Target: GNAT family protein from Rhodococcus (the sequence may be one domain of it).

Target sequence: MEPVEVQLRELPFDKSHPDRATVARWWDGLEEREALMGIPWTFDETFRQLKDHADFPSPGQYAWGAYDTDANLAGYLIGQVARGGPKEMSFDYQVNPHRQGKGIGPAILREMLQASDFVQFETFSCRVFPHNTRSVRAIEKSGFVLREGSDRDFICTRRPS

Starting binder, a 92-residue minibinder: EKFELGGVTFETSTKLEDGRYRYYVTARNEEGESLTIEIELYKDEDEYSSQKREAVKAYSERFGLDEKEVEEVVKDALAAIIEAAVFTNLDS

Predicted complex (target, then binder):
Amino acid sequence: MEPVEVQLRELPFDKSHPDRATVARWWDGLEEREALMGIPWTFDETFRQLKDHADFPSPGQYAWGAYDTDANLAGYLIGQVARGGPKEMSFDYQVNPHRQGKGIGPAILREMLQASDFVQFETFSCRVFPHNTRSVRAIEKSGFVLREGSDRDFICTRRPS
Amino acid sequence: EKFELGGVTFETSTKLEDGRYRYYVTARNEEGESLTIEIELYKDEDEYSSQKREAVKAYSERFGLDEKEVEEVVKDALAAIIEAAVFTNLDS
Repeated sequence: MEPVEVQLRELPFDKSHPDRATVARWWDGLEEREALMGIPWTFDETFRQLKDHADFPSPGQYAWGAYDTDANLAGYLIGQVARGGPKEMSFDYQVNPHRQGKGIGPAILREMLQASDFVQFETFSCRVFPHNTRSVRAIEKSGFVLREGSDRDFICTRRPS
Repeated sequence: EKFELGGVTFETSTKLEDGRYRYYVTARNEEGESLTIEIELYKDEDEYSSQKREAVKAYSERFGLDEKEVEEVVKDALAAIIEAAVFTNLDS
């Protein structure tokens, strides 16, 4: 079976977009996030909290929807230029919770690593907590180097080919 | 993540305890004295704000630091905790 393919299209944090509501619903329906991660906030409340405590969104931040070949929203990618290093992008992503385990995470990572919108970056980085075994596996399969961070997380880096 | 003020280092940390992640800020001076405060992401804004004020007061009193400067460091530490809690890779 051929690997899943996605295309990244802009889906900004601070703009009204019909698919932003879908991403928010994915977030708001994740019961494990409150119980495991201790985050009691909705998607919109969470981004309001980040704006209240930090310069967010700041220059160099990116938000993209990941669309499959049928133009269905399959995931969401968030990235930012690492502070002090404009050639590094720190990122996170979410897969549609009803389509997990179907190769969408690796597809998002592949497209991020090769898309023309990201060619200025020499390094991509993220954090993955060990409990998120799907993300750990997707990151490893995508050629990232993982090291243990100070918070018992993995610090994951990759240079594009 | 680490932040420095007046010879005191503030460091955020995340630990998996009793089936959930817990968030901490530890202030430590050059002599090795430390104060660790657990941060909870309260839904209630008054509880969240009260926690911040109490943490600022505690760090300021313990290390003899200016409250306004400590408030800025605590704000940065809270943002780092929120980012860690939010952007720890959602399920793929």

Everything said here about structure and binding came from a structure prediction model and its scoring of the interface; nothing was measured in the laboratory.

## Variant 1: leucine in place of Tyr42

Binder residue Tyr42 sat in the loop before the first helix, where its backbone hydrogen-bonded to the target's Trp41. The mutation replaced a large aromatic side chain carrying a hydroxyl with a smaller, purely nonpolar one. Scoring of the variant against the target placed it above the starting design, a clear predicted gain, and Leu42 was carried forward. The backbone hydrogen bond to Trp41 was still there. Since that was the only contact listed before and after, the contacts do not explain the gain.

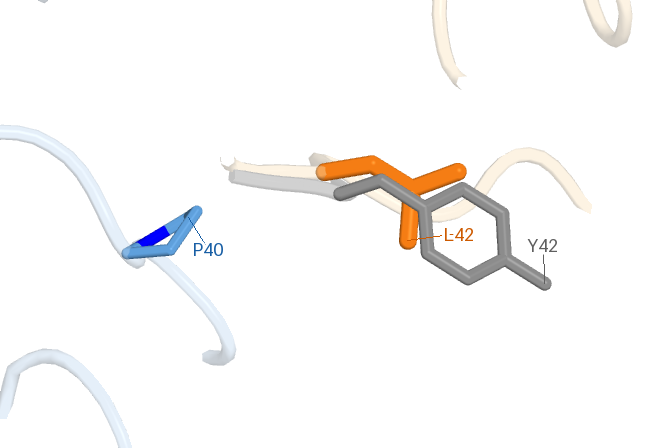
Leucine in place of Tyr42, near the target's Pro40, with the old side chain in gray, the new one in orange and target residues in blue. Dashes in these pictures mark polar contacts in a single prediction; the text counts only contacts that most of the models share.

## Variant 2: tyrosine in place of Leu41

Next door in the same loop, the binder's Leu41 packed on the target's Ile39 and Trp41. The mutation brought in a larger, aromatic side chain with a hydroxyl. Predicted binding to the target was unchanged, tentatively, so Leu41 stayed. Tyr41 packed on the same two target residues, which probably explains the similar result: an aromatic ring can also cover a nonpolar surface. Elsewhere, Ala85 lost its packing on Ile39 and Thr88 its packing on Met37, without a visible cost.

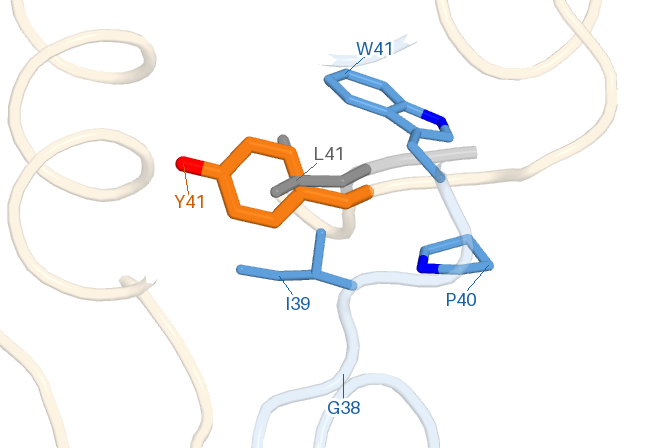
Tyrosine in place of Leu41, with the target's Gly38, Ile39, Pro40 and Trp41.

## Variant 3: serine in place of Thr14

Thr14 lay on the binder's second strand, with a backbone hydrogen bond to the target's Asp151. Serine kept the hydroxyl but removed a methyl group. The predicted binding call for this mutation was no change, and Thr14 was kept. Ser14 made only marginal contact with Asp151. Other contacts were exchanged: Tyr21 swapped a hydrogen bond to the target's His131 for one to Arg127, while Glu45 lost its salt bridge with Arg48. The losses and gains may have offset each other.

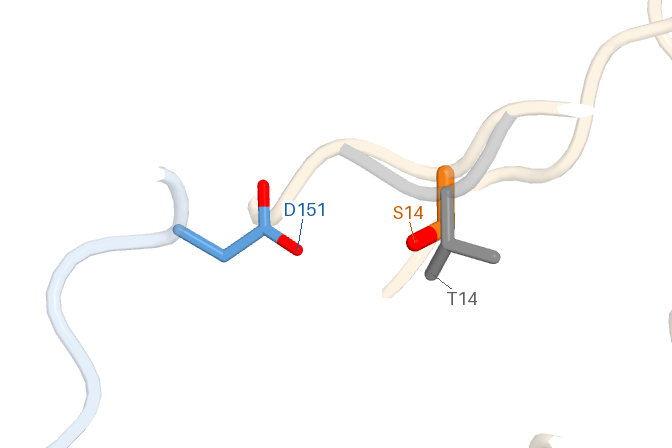
Serine in place of Thr14, with the old binder laid onto the new pose and the target's Asp151 shown.

## Variant 4: leucine in place of Asp76

Asp76, on the binder's second helix, was at the margin of the interface, just reaching the target's His53. The mutation exchanged a negative charge for a nonpolar side chain. When it was introduced into the best design so far, predicted binding was left essentially unchanged, and Asp76 remained. Leu76 had the same marginal contact with His53, so there was little for the new chemistry to act on.

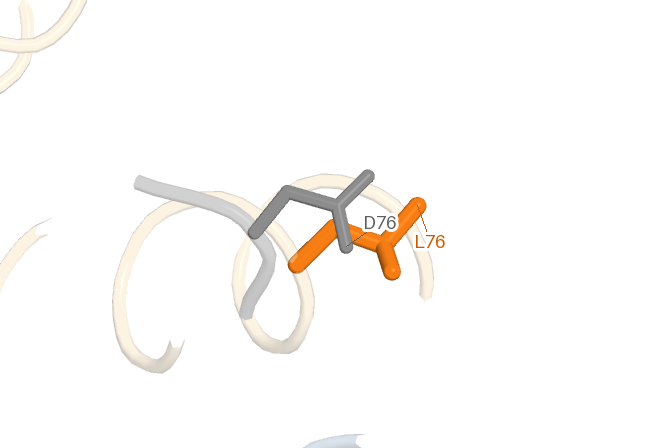
Leucine in place of Asp76, where no target residue is close enough to be drawn.

## Variant 5: phenylalanine in place of Tyr48

Tyr48, on the binder's first helix, packed on the target's Trp41 and Gln49. Phenylalanine kept the aromatic ring and dropped the hydroxyl. Scoring placed this variant above the best design so far, a clear predicted gain, and Phe48 was carried forward together with Leu42. The ring still packed on Trp41 and Gln49 and now also on His53. Tyr48 had no listed hydrogen bond to the target, so losing a polar group that had no partner there is a likely reason.

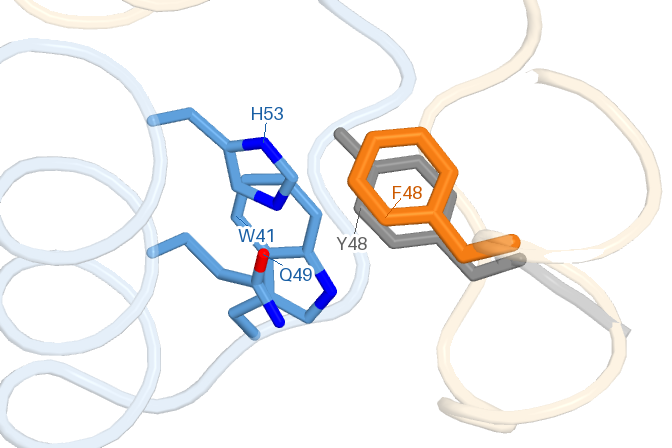
Phenylalanine in place of Tyr48, with the target's Trp41, Gln49 and His53.

## Variant 6: leucine in place of Arg20

Arg20, on the binder's third strand, packed on the target's Leu36. The mutation removed a positive charge and left a shorter, nonpolar side chain. Predicted binding to the target was unchanged, tentatively, and Arg20 stayed. Leu20 packed on Leu36 as well, so the one contact at this position survived, which fits the flat result.

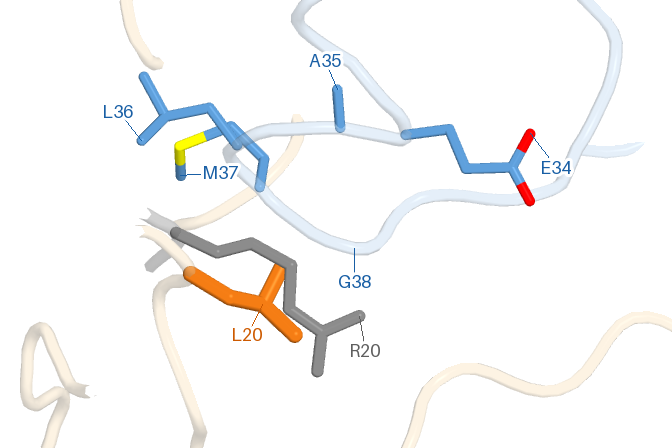
Leucine in place of Arg20, with the target's Glu34, Ala35, Leu36, Met37 and Gly38.

## Variant 7: glutamate in place of Ala85

Ala85, near the end of the binder's second helix, packed on the target's Ile39. The mutation put a long, negatively charged side chain in place of a methyl group. The predicted binding call was a loss, and Ala85 was kept. Glu85 still packed on Ile39 and even formed a salt bridge with the target's Arg127. However, Tyr21 lost its backbone-to-backbone hydrogen bond with Leu36, and Tyr23 its packing on Met37. A larger, charged group probably fitted poorly beside nonpolar Ile39, and the salt bridge did not make up for it.

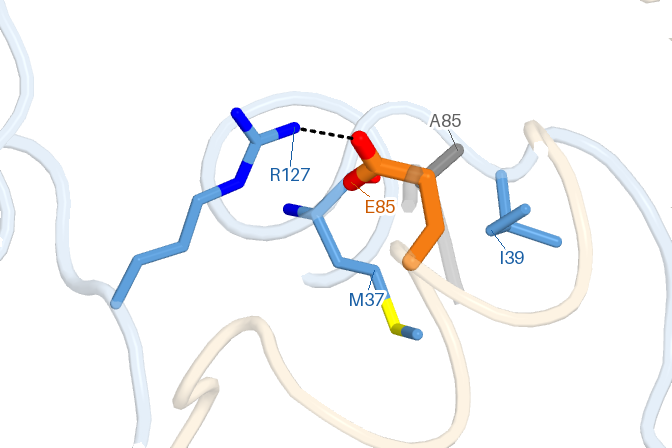
Glutamate in place of Ala85, with the target's Met37, Ile39 and Arg127.

## Variant 8: aspartate in place of Leu41

This mutation returned to the binder's Leu41, which packed on the target's Ile39 and Trp41, and replaced it with a short, negatively charged side chain. When it was introduced into the best design so far, predicted binding was weakened severely, and Leu41 was retained. Asp41 had no lasting contact with the target. Leu42 picked up packing on Trp41, but Phe48 lost its own. A charged group is a poor match for a nonpolar patch, whereas tyrosine had been tolerated here.

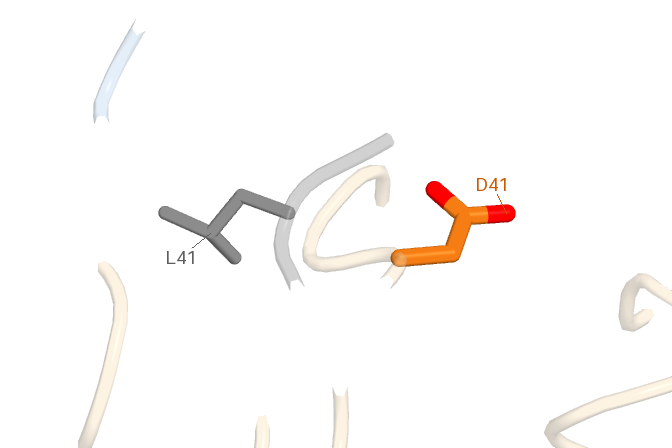
Aspartate in place of Leu41, with the old binder laid onto the new pose and no target residue close enough to be drawn.

## Variant 9: serine in place of Ala85

Ala85 was tested again, this time with serine, which is close to alanine in size but adds a hydroxyl. The contact at stake was again the packing on the target's Ile39. Scoring placed the variant below the best design so far, a clear predicted loss, so Ala85 stayed. Ser85 still packed on Ile39, but Phe87 lost its packing on Leu50 and Phe56. With so small a change in size, the added polarity is the likelier problem.

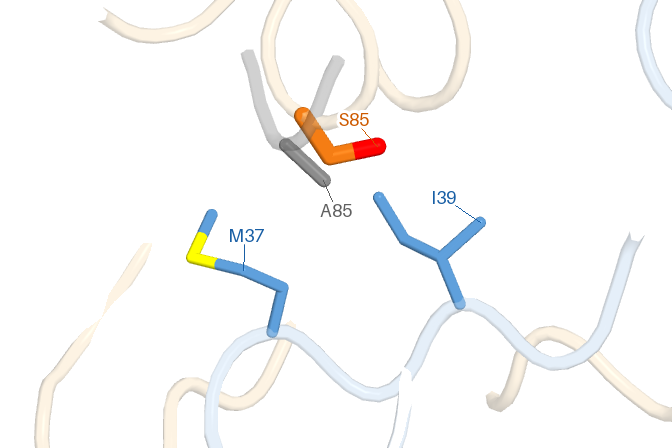
Serine in place of Ala85, with the target's Met37 and Ile39.

## Variant 10: arginine in place of Ser13

Ser13, on the binder's second strand, had only a glancing contact with the target's Asp151. Arginine offered a long, positively charged side chain near that acidic residue. Predicted binding to the target was unchanged, tentatively, and Ser13 remained. Arg13 settled into no stable contact, so the opposite charges did not pair in the model.

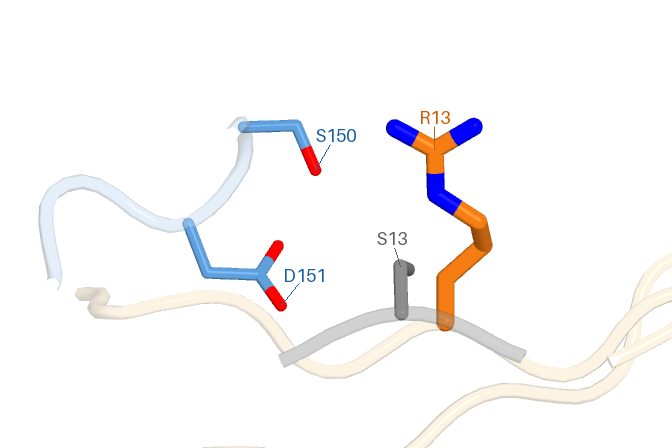
Arginine in place of Ser13, with the target's Ser150 and Asp151.

## Variant 11: asparagine in place of Ala85

A third mutation at Ala85 introduced a neutral amide where the methyl group had packed on the target's Ile39. The predicted binding call was a loss, and Ala85 was kept once more. Asn85 packed on Ile39 and gained a hydrogen bond to the backbone of Met37. The binder's pose shifted, though: Tyr21 lost its backbone hydrogen bond with Leu36, and Tyr23 moved its hydrogen bond from the backbone of Met37 to that of Gly38. As with glutamate and serine, a polar group seemed ill suited to this spot, even with a new partner.

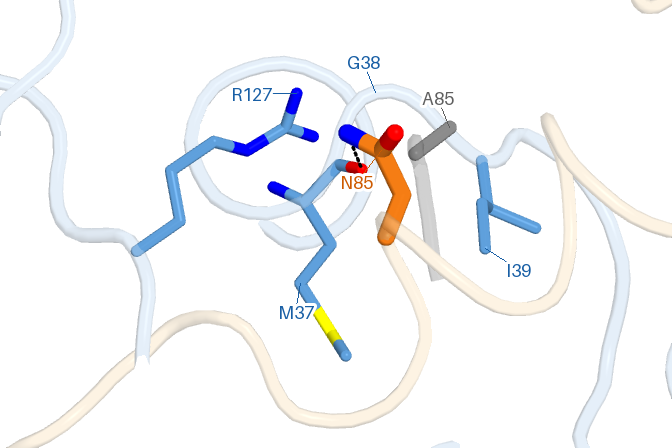
Asparagine in place of Ala85, with the target's Met37, Gly38, Ile39 and Arg127.

## Variant 12: phenylalanine in place of Arg20

Arg20, which packed on the target's Leu36, was replaced by an uncharged aromatic side chain. When the mutation was introduced into the best design so far, predicted binding was left essentially unchanged, and Arg20 stayed. Phe20 packed on Leu36, as arginine and leucine had. Contact with Leu36 seems to matter more here than the kind of side chain making it.

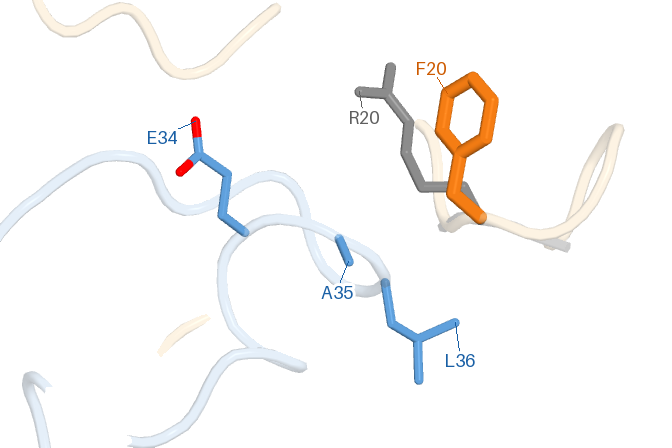
Phenylalanine in place of Arg20, with the target's Glu34, Ala35 and Leu36.

## Variant 13: methionine in place of Leu42

Leu42, carried forward from the first variant, kept a backbone hydrogen bond to the target's Trp41. Methionine is also nonpolar, but longer and more flexible. Scoring placed it level with the best design so far, as a prediction, and Leu42 was kept. The backbone hydrogen bond remained, and the two side chains are chemically alike, which fits the result.

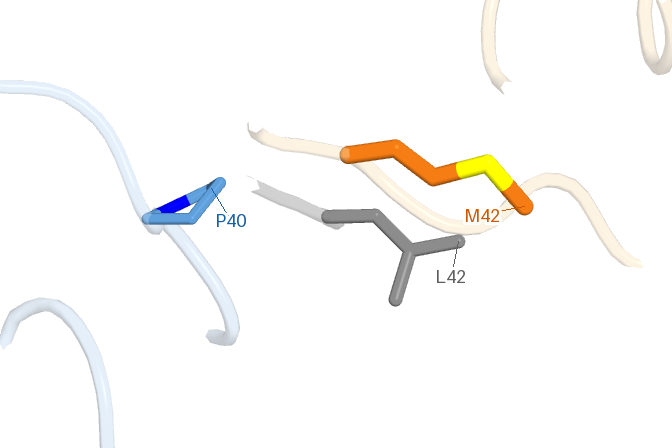
Methionine in place of Leu42, with the target's Pro40.

## Variant 14: tryptophan in place of Ser92

Ser92, the binder's last residue, packed on the target's Arg134. The mutation put a large aromatic side chain at the chain end. Predicted binding to the target was unchanged, tentatively, and Ser92 stayed. Trp92 touched Gln100 and Arg134 only lightly, and the neighboring Asp91 lost its hydrogen bonds to Gln100 and Ser135. Leu90 gained packing on Trp27, which may have offset part of this.

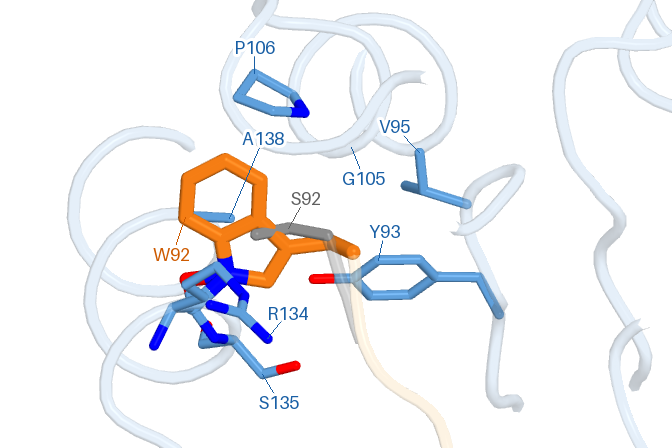
Tryptophan in place of Ser92, with the target's Tyr93, Val95, Gly105, Pro106, Arg134, Ser135 and Ala138.

## Variant 15: tyrosine in place of Thr88

Thr88, in the binder's final loop, packed on the target's Arg127 and Phe129. Tyrosine added an aromatic ring while keeping a hydroxyl. The predicted binding call was no change, and Thr88 was kept. Tyr88 packed on the same two residues and gained a backbone hydrogen bond to Asp92, while Thr14 lost its own to Asp151. One backbone hydrogen bond was thus traded for another.

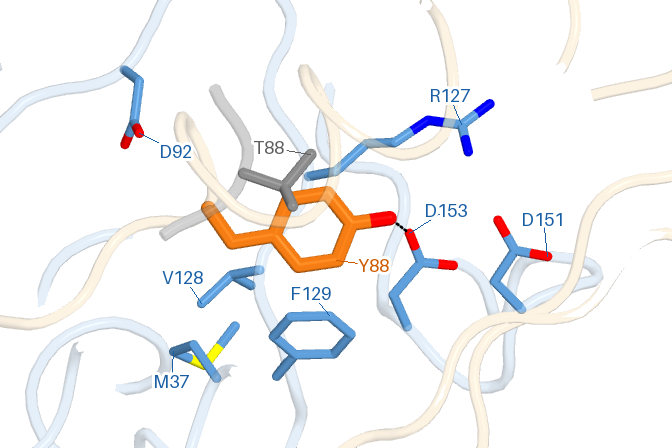
Tyrosine in place of Thr88, with the target's Met37, Asp92, Arg127, Val128, Phe129, Asp151 and Asp153.

## Variant 16: arginine in place of Tyr23

Tyr23, on the binder's third strand, packed on the target's Met37 and hydrogen-bonded to its backbone. Arginine replaced the ring with a long, positively charged chain. When it was introduced into the best design so far, predicted binding was left essentially unchanged, and Tyr23 remained. Arg23 kept the hydrogen bond to the backbone of Met37 but lost the packing, which suggests that the hydrogen bond was the more useful part.

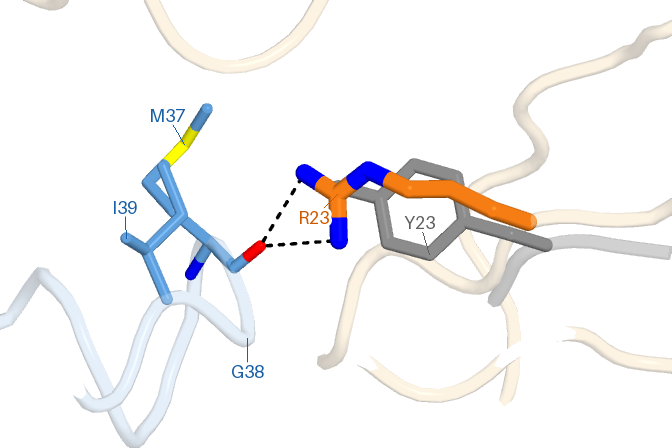
Arginine in place of Tyr23, with the target's Met37, Gly38 and Ile39.

## Variant 17: glutamine in place of Asp91

Asp91, next to the binder's chain end, packed on the target's Gln94, hydrogen-bonded to Gln100 and made a backbone hydrogen bond to Ser135. Glutamine is longer and carries a neutral amide instead of a negative charge. Scoring placed this variant far above the best design so far, a large predicted gain, and Gln91 was carried forward. It kept the hydrogen bond to Gln100, added one to the backbone of Val95, and packed on Leu30, Val95 and Gln100 as well as Gln94. The backbone hydrogen bond to Ser135 was lost. Greater reach and the loss of the charge probably both helped, but this variant cannot separate them.

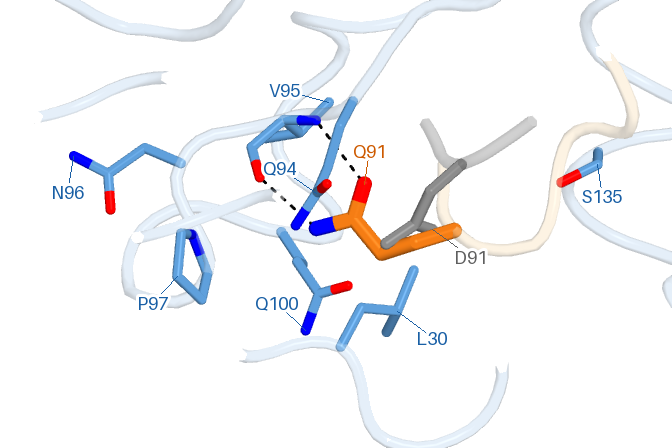
Glutamine in place of Asp91, with the target's Leu30, Gln94, Val95, Asn96, Pro97, Gln100 and Ser135.

## The best design overall

The best design overall was the last variant, carrying Leu42, Phe48 and Gln91. Its predicted binding was far better than that of the starting design, and the model was confident in the interface.

Final binder sequence: EKFELGGVTFETSTKLEDGRYRYYVTARNEEGESLTIEIELLKDEDEFSSQKREAVKAYSERFGLDEKEVEEVVKDALAAIIEAAVFTNLQS

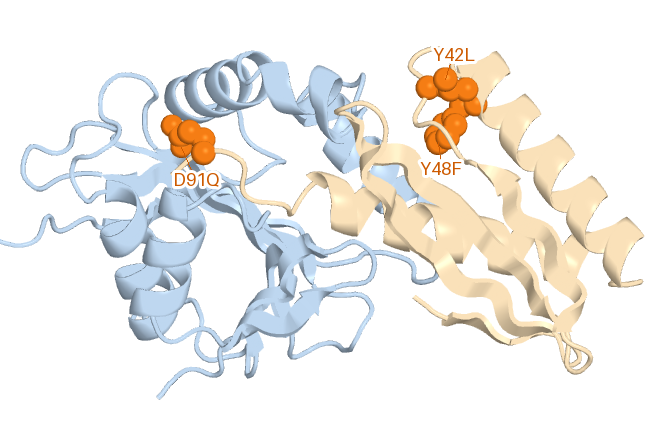
The whole final complex, with the target in pale blue, the binder in pale orange and the side chains that differ from the start as orange spheres.

## What this target wants from a binder

The predictions favor a nonpolar binder surface against the target's Ile39, Pro40 and Trp41. Position 41 needs a side chain that can pack there: leucine and tyrosine scored alike, while aspartate was severely worse. At position 42, leucine was preferred to tyrosine and methionine matched it, although the contacts do not say why. Position 48 favors a plain aromatic ring, phenylalanine over tyrosine, against Trp41, Gln49 and His53.

Position 85 should stay small and nonpolar. Glutamate, serine and asparagine all lowered predicted binding there, even where they gained a salt bridge or a hydrogen bond. A new polar contact is not worth much if it disturbs the packing around it.

Position 91 gave the largest predicted gain. It favors a neutral side chain long enough to reach Val95 and Gln100 while packing on Leu30 and Gln94; the shorter, charged aspartate did less well.

Other positions were tolerant of the changes tried. Position 20 accepted arginine, leucine or phenylalanine against Leu36, and position 23 accepted arginine for tyrosine while the hydrogen bond to Met37 lasted. Single changes at 13, 14, 76, 88 and 92 also made little predicted difference. In the final model, Phe87, Asn89 and Leu90 make many contacts with the target, but they were never varied, so their importance remains an open question.